The target is a DUF4377 domain-containing protein from Sphingobacterium.

Target sequence: MKRLLLAALIGTAALVSFSSCKKEYVTNYLPGVTFNTKVVSSSWGVDKTGYSFSNELDFPELDAKYFDYGHVGVAVSFDNDPNYFINIPSAIGPYNYRVEYKIGKVYLYADYVGSDNKPVRPDNMLVKVTLTDADNGGN

Starting minibinder: QDIEELLRRFRRPLLHYRDGAVERDFREIREAGNGREETLQQLRRFLARHREFFRQNYPRFRELIEEIEQ

A model of the two together, with the target as the first chain:
């Protein structure tokens, strides 16, 4: 009795594993795409307060598919260091960095919060923008 | 080459602080693009100029400061 129950359980688990071992989905899957660009300090716009800096980046690859169902990731690096990136939004040095986006555009913002109250444009940086797909979670 | 990596190593912990004067003074040293010995002298003056900041934060910068002040 116990051996038959154990064997049936093992056999059932094996069949379930084989049956559910996956339908192989053959999908044409675009992997994420990454773009690297240099943003020089002088390229930042400044608002009327002098404390908020902005930079508009053109990304025609940021289409409706990525906008509606994907993710836009942004990281920055300083000192031309390709081995050290910081994901934003984040507080980095005397700035709070923010990211906004719409179809075709990524907007970077840097709000100066340095304790000396002497705002300047952000330093030269490398900006890495990654667009990744995701399935529509539905409902 | 060697000095550029020192500057990168020094910059990384600085990015955790919101001190604008420290950040601007460090940016000026990096942008000067001087050779190794001049850059080390600039870093020593920078450490002296911001002595209280580096005193308060010495454990985070200890190895870098010791390397520069040798």
């Amino acid at each position: 009795m116990k051996r038959l129950l154990l064997a049936a359980l093992i056999g059932t688990a094996a069949l379930v594993s084989f049956s559910s071992c996956k339908k192989e989905y053959v999908t044409n899957y675009l992997p994420g795409v990454t773009f690297n660009t240099k943003v020089v300090s002088s390229s930042w716009g400044v608002d009327k307060t002098g404390y908020s800096f902005s930079n508009e980046l053109d990304f025609p690859e940021l289409d409706a598919k990525y906008f509606d169902y994907g993710h836009v990731g942004v990281a920055v690096s300083f000192d031309n260091d390709p081995n050290y990136f910081i994901n934003i939004p984040s507080a980095i040095g005397p700035y709070n960095y923010r990211v906004e986006y719409k179809i075709g555009k990524v907007y970077l913002y840097a709000d100066y919060v340095g304790s000396d109250n002497k705002p300047v444009r952000p330093d030269n940086m490398l900006v890495k923008v990654t667009l990744t797909d995701a399935d529509n979670g539905g409902n | 080459q060697d000095i550029e990596e020192l500057l990168r190593r020094f910059r990384r912990p600085l990015l955790h602080y919101r001190d604008g004067a420290v950040e601007r003074d460090f940016r000026e040293i990096r942008e000067a693009g001087n050779g190794r010995e001049e850059t080390l002298q600039q870093l020593r003056r920078f450490l002296a100029r911001h002595r209280e900041f580096f005193r308060q934060n010495y454990p985070r910068f200890r190895e870098l400061i010791e390397e520069i002040e040798q």

Every structure and outcome here is a model's prediction rather than an experimental result.

The first step makes the binder mutations R8E, R12K and A21L. In helix 1, Arg8 hydrogen-bonds to the target backbone at Asp79 and Asn80, while Arg12 forms a salt bridge with target Asp81. Ala21, in helix 2, grazes target Asp116. Introduced into the working design, these mutations produce a large loss in predicted binding. The variant cannot be placed reliably, but a glutamate at position 8 would plausibly repel this acidic target loop.

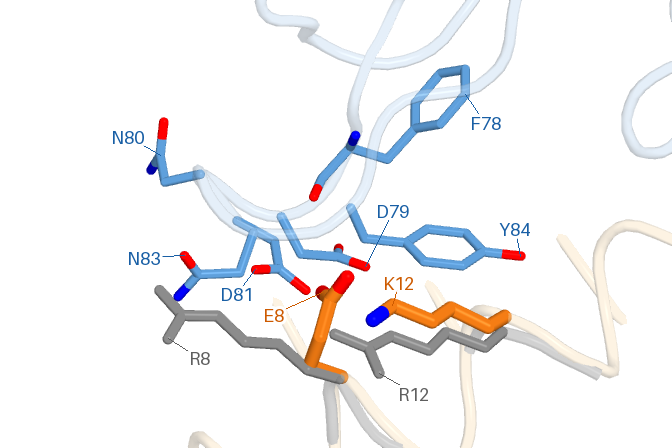
R8E and R12K overlaid on the starting pose near target Asp79, Asn80, Asp81 and Tyr84, with old side chains gray, new ones orange and target residues blue. Dashes in these pictures mark polar contacts in a single prediction; the text counts only contacts that most of the models share.

Next come L15A, R18K and R27M. Leu15, in helix 1, rests against target Phe78 and Ile92, the loop residue Arg18 against target Val113, and Arg27, in helix 2, hydrogen-bonds to the backbone of target Arg121. According to the structural model, binding decreases sharply. No dependable pose emerges, though methionine could not replace the arginine's hydrogen bond.

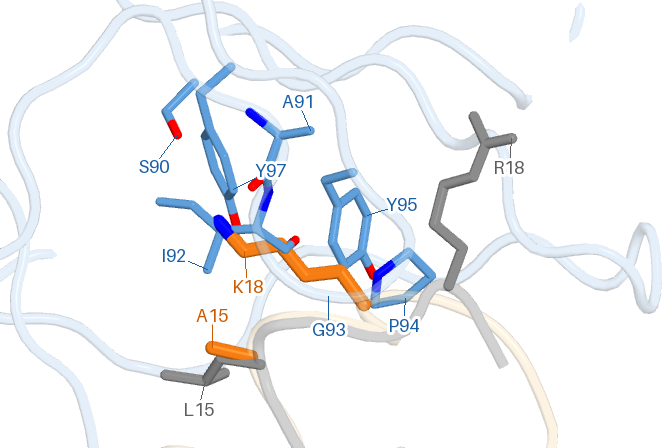
L15A and R18K overlaid near target Ile92, Gly93 and Pro94.

R11H and R30Q replace arginines from helices 1 and 2 that both form salt bridges with target Asp79 and Asp123. For this variant, predicted affinity declines steeply. Its placement is uncertain, but the likely cost is charge, since glutamine is neutral and histidine mostly so.

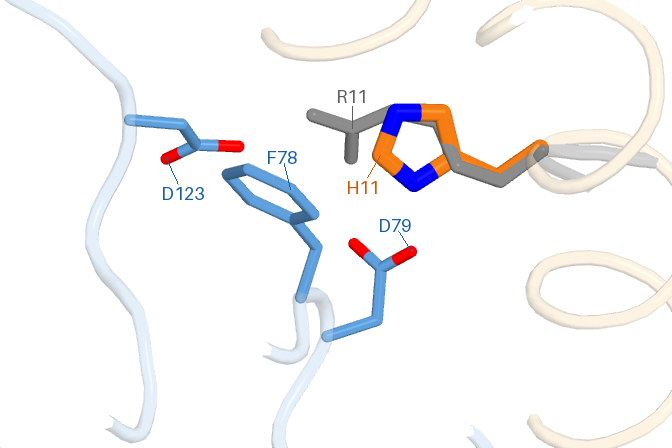
R11H overlaid near target Phe78, Asp79 and Asp123.

R8N and R12Q revisit the arginines around target Asp81, joined by R24I in helix 2. Arg24 pairs with target Asp116 and hydrogen-bonds to target Tyr112 and the Lys118 backbone. Under these mutations, computed affinity goes far down. The new contacts are unresolved; stripping positive charge from separate acidic patches is a reasonable explanation.

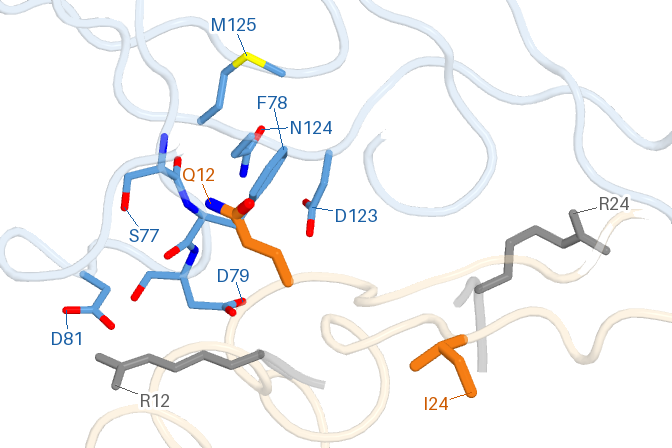
R12Q and R24I overlaid on the starting pose, with target Asp79, Asp81 and Asp123.

E23G and R30W both alter helix 2. Glu23 lies against target Pro94, close to the similarly charged Asp123, while binder Arg30 bridges target Asp79 and Asp123. The prediction comes back with much weaker binding and no trustworthy pose. Glycine may loosen the helix, and tryptophan cannot form salt bridges.

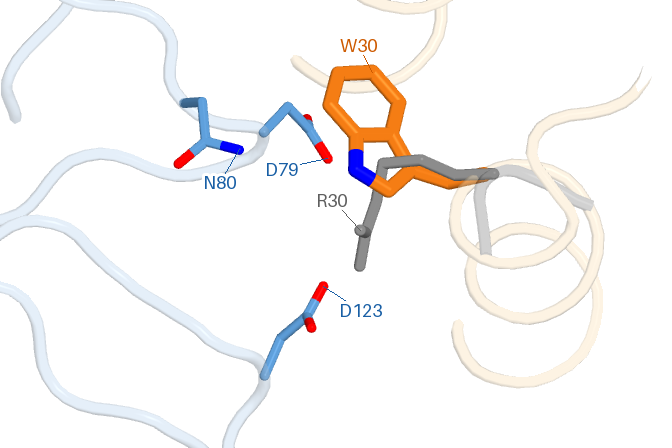
R30W overlaid near target Asp79, Asn80 and Asp123.

R24K and R30Y change the partners of target Asp116 and Asp79, respectively. When they are modeled, the complex is strongly destabilized, leaving its geometry unclear. Tyrosine gives up a charge, and lysine may be unable to reproduce the spread of hydrogen bonds that Arg24 makes.

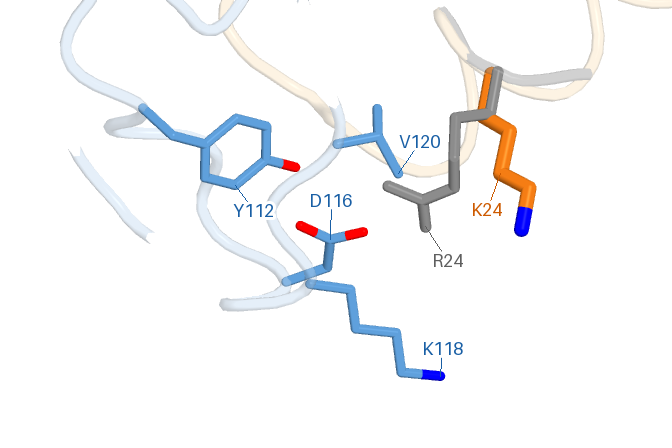
R24K overlaid near target Tyr112, Asp116, Lys118 and Val120.

The next step combines L15M, A21E and E23K, at positions that meet target Phe78 and Ile92, Asp116, and Pro94, respectively. In the working design, still the starting sequence, they produce a loss in predicted binding. There is no reliable pose to inspect, but Glu21 could be repelled by target Asp116.

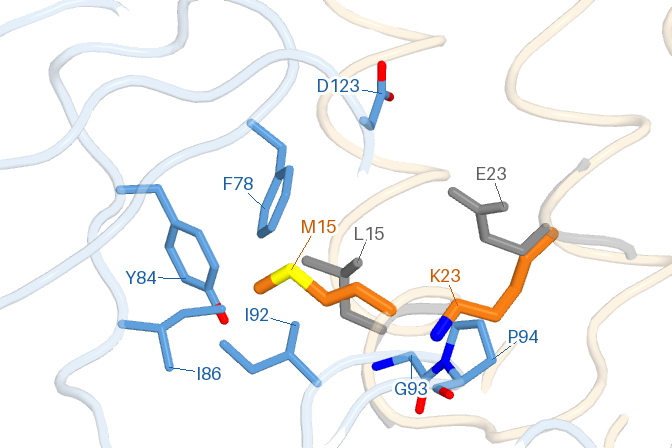
L15M and E23K overlaid near target Phe78, Ile92, Pro94 and Asp123.

Y17F and R18P alter the binder's loop, where Tyr17 brushes target Gly93 and Pro94 and Arg18 meets target Val113. With them, E23Y replaces the glutamate near target Asp123. According to the model, binding increases greatly, and this becomes the working design.

Tyr23 lies against target Pro94 and Tyr95, while Phe17 and Pro18 make only light contact. Elsewhere, Arg27 gains a hydrogen bond to target Ser41, and Arg8 loses its bond to target Asn80. Trading a repulsive charge for an aromatic ring probably helps, and proline may stiffen the loop, but their contributions cannot be separated.

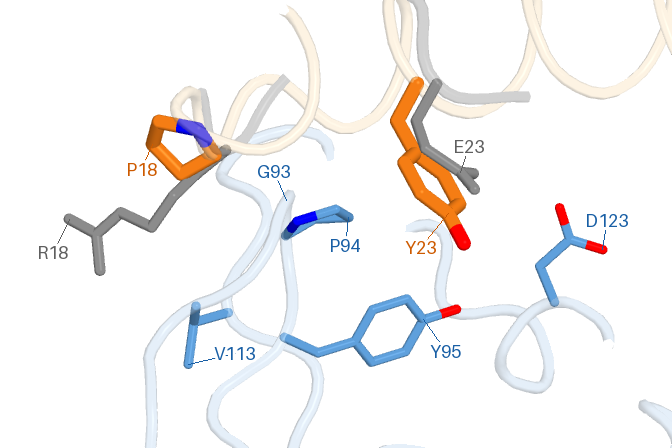
R18P and E23Y with target Gly93, Pro94, Tyr95, Val113 and Asp123.

L15V and F17I follow. Leu15 touches target Phe78 and Ile92 and makes a backbone hydrogen bond with target Gly93; Phe17 skims target Gly93 and Pro94. For this variant, predicted affinity falls sharply. Val15 keeps the backbone bond but exchanges target Phe78 for Ile86, and Ile17 reaches only target Gly93. These small shifts hardly explain the drop, though both new side chains branch near the backbone and could strain it.

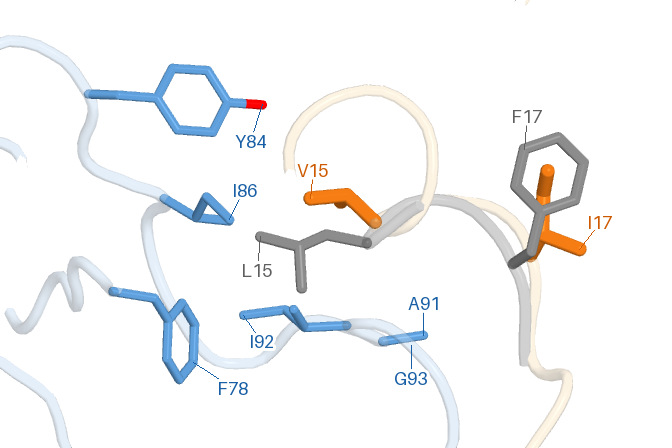
L15V and F17I with target Phe78, Ile86, Ile92 and Gly93.

L15N changes that same leucine, alongside R30K, at the salt bridge to target Asp79, and P59E, in helix 4 with no lasting target contact. Under these mutations, computed affinity goes up, and all are carried forward. Asn15 retains target Ile92 and the backbone bond to Gly93, and Lys30 pairs with both target Asp79 and Asp123. Target Phe78 now meets binder Arg11, and Arg8 regains its bond to target Asn80. This rearrangement may account for the gain, though no single mutation can claim it.

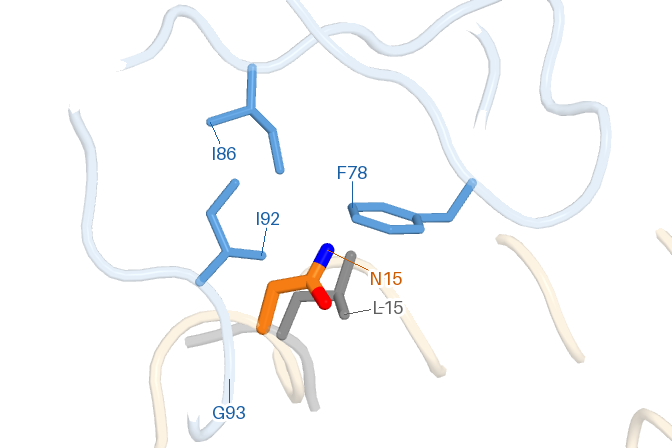
L15N with target Phe78, Ile86, Ile92 and Gly93.

Q1M changes the binder's first residue, which has no steady partner, and K30R replaces the lysine between target Asp79 and Asp123. The affinity prediction is essentially flat, so neither is kept. Arg30 makes the same salt bridges, suggesting that either positive side chain can serve here. Arg24 loses its hydrogen bond to target Tyr112.

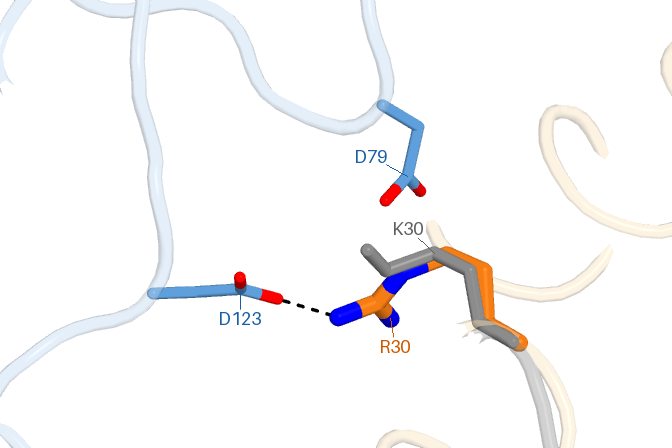
K30R with target Asp79 and Asp123.

Y23L, R24E and E31A all fall in helix 2. Tyr23 currently touches target Pro94 and Tyr95 and hydrogen-bonds to the Asp123 backbone. Arg24 engages target Tyr112, Asp116 and Lys118, and Glu31 sits near target Asp123. When the mutations are modeled, the complex is greatly destabilized. Leu23 keeps only target Pro94, and Glu24 merely grazes target Val120. Losing the Arg24 network and the ring probably outweighs any repulsion relieved by Ala31.

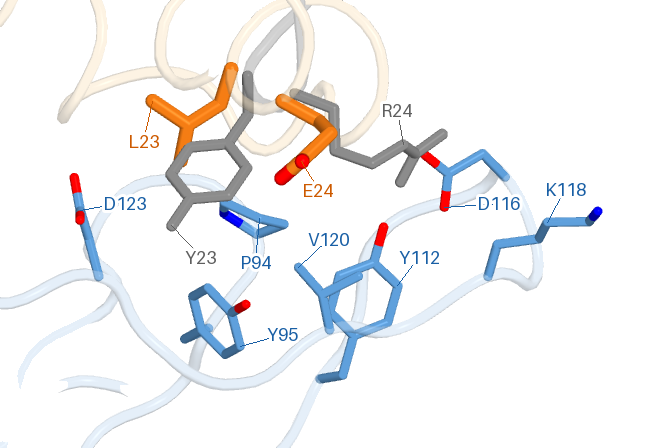
Y23L and R24E with target Pro94, Tyr95, Tyr112, Asp116 and Lys118.

In helix 1, R12E replaces the arginine that pairs with target Asp81 and leans on Tyr84, while L14G removes a side chain just reaching target Gly93. Introduced into the working design, they produce a large predicted loss in binding. The pose is uncertain, but an acid facing target Asp81 and a flexible glycine within a helix are both plausible liabilities.

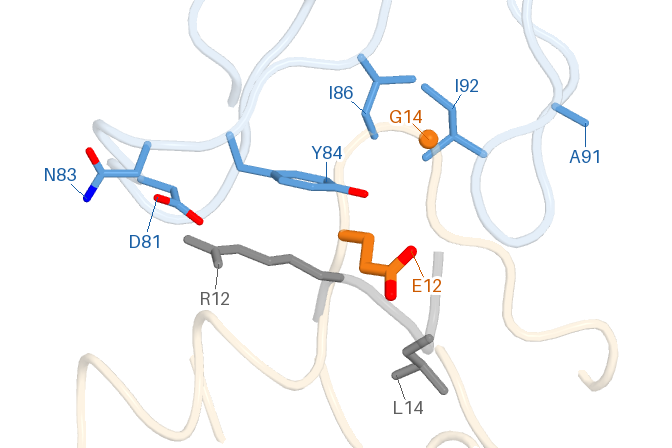
R12E and L14G overlaid on the working design's pose near target Asp81, Tyr84 and Ile92.

R9E and N15Q also sit in helix 1. Arg9 has no persistent target contact, and Asn15 meets target Ile92 and Gly93. According to the model, binding decreases. Gln15 preserves those contacts and adds target Phe78, so the contacts do not explain the result. Perhaps reversing the charge at position 9 weakens longer-range attraction to the acidic site.

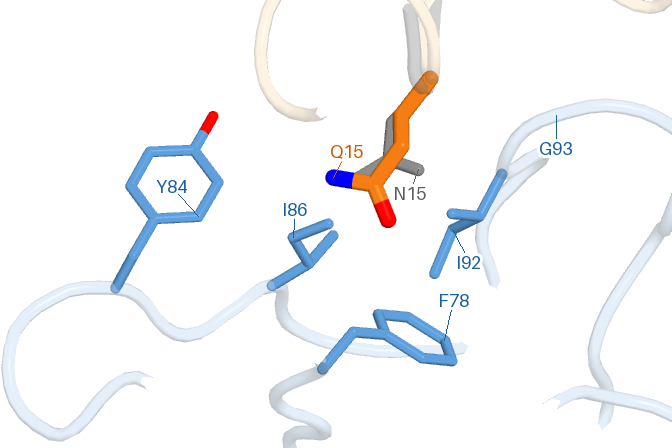
N15Q with target Phe78, Ile92 and Gly93.

D2S removes an acid near the binder's N-terminus with no regular partner, while K30R again replaces the lysine bridging target Asp79 and Asp123. For this variant, predicted affinity improves, and it becomes the working design. Arg30 concentrates on target Asp79, adding a hydrogen bond to its backbone, as Arg27 takes up a salt bridge with target Asp123. Tyr23 trades target Tyr95 for Gly93. Since K30R brought no gain alongside Q1M, removing the negative charge may matter, alone or together with the arginine.

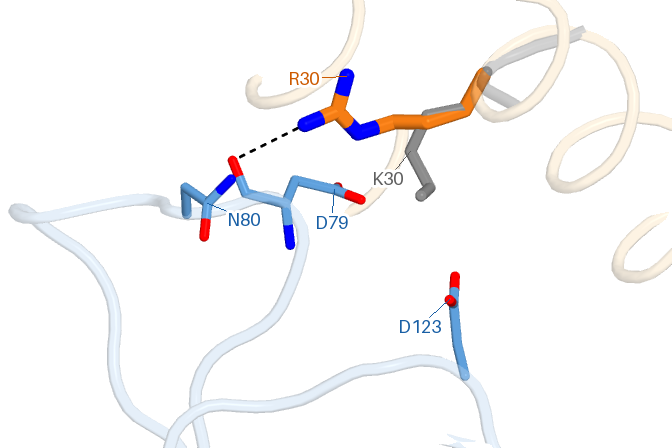
K30R with target Asp79, Asn80 and Asp123.

G20E and R30K come next. Gly20, in helix 2, lies just within reach of target Pro94, Tyr112, Gly114 and Asp116, and Arg30 holds target Asp79. Under this pair, expected affinity drops a long way. Glu20 presses against target Pro94, Tyr112 and Asp116, and Arg24 loses its bond to the target's Lys118 backbone. Lys30 still forms salt bridges and was tolerated earlier, so crowding and repulsion from Glu20 are the likelier cause.

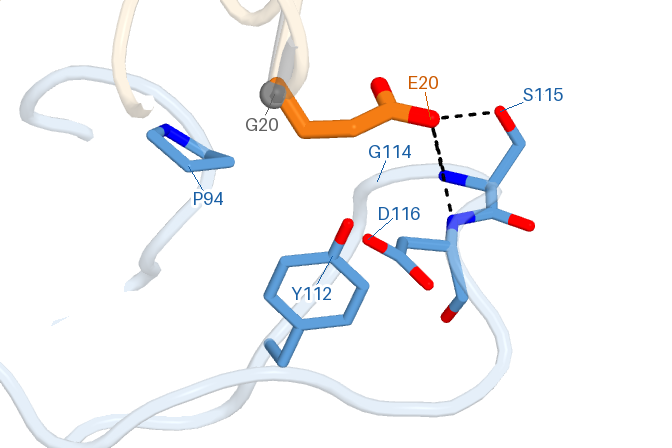
G20E with target Pro94, Tyr112, Gly114 and Asp116.

Another step combines R12W, Y23F and R27L. Arg12 contacts target Asp81 and Tyr84, Tyr23 covers target Gly93 and Pro94, and Arg27 links target Ser41, Asp123 and the Arg121 backbone. The prediction points to far weaker binding. Trp12 stays against target Tyr84 without the salt bridge, Leu27 only brushes target Asp123, and Arg8 loses its hydrogen bonds to the target backbone. Phe23 preserves the ring's contacts, which suggests the missing arginines matter most.

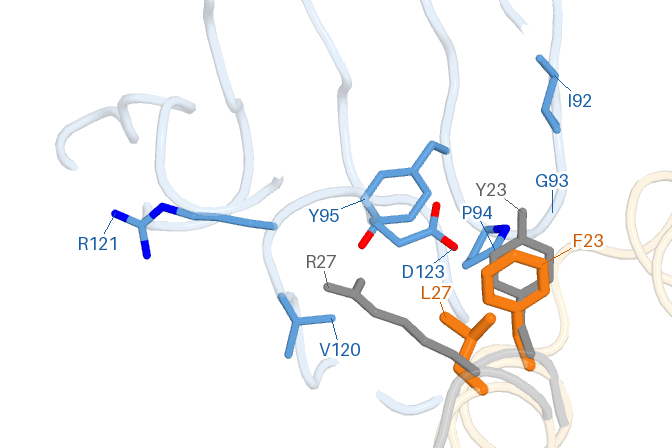
Y23F and R27L with target Gly93, Pro94, Arg121 and Asp123.

The best design overall carries D2S, L15N, Y17F, R18P, E23Y and P59E, with position 30 back at arginine. It is predicted to bind far better than the start, through a confidently modeled interface.

Final sequence: QSIEELLRRFRRPLNHFPDGAVYRDFREIREAGNGREETLQQLRRFLARHREFFRQNYERFRELIEEIEQ

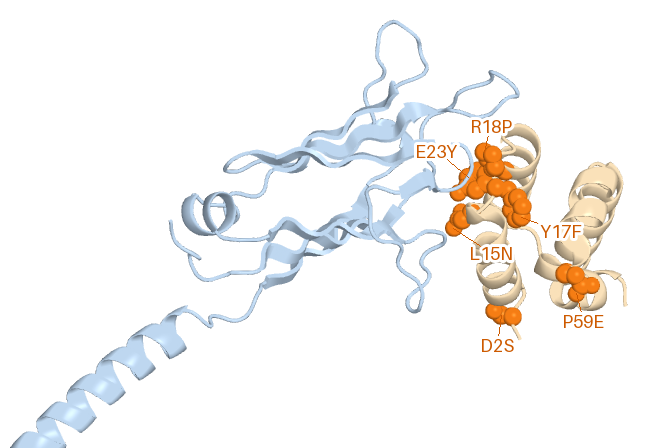
The final complex, with the target pale blue, the binder pale orange and side chains that differ from the start as orange spheres.

Against this target, the predictions favor positive side chains facing its aspartate-rich loops. From binder helix 1, Arg8, Arg11 and Arg12 engage the target stretch from Phe78 to Tyr84. From helix 2, Arg24, Arg27 and Arg30 pair with target Asp116, Asp123 and Asp79, respectively. Arginine appears to suit these sites by supplying both charge and hydrogen bonds, although position 30 also accepts lysine.

Between those charged contacts, the predictions favor an aromatic ring at binder position 23 against target Pro94, and a residue at position 15 that fits beside target Ile92 while keeping the backbone bond to Gly93. Asparagine serves there, so it need not be hydrophobic. Position 20 seems best left small.

Because the mutations came in groups, these preferences remain inferences. With that limit, the predictions argue against neutralizing the interface arginines, introducing glycine into the contacting helices, or placing acids at binder positions 8, 12, 20 and 24, where they would face the target's own.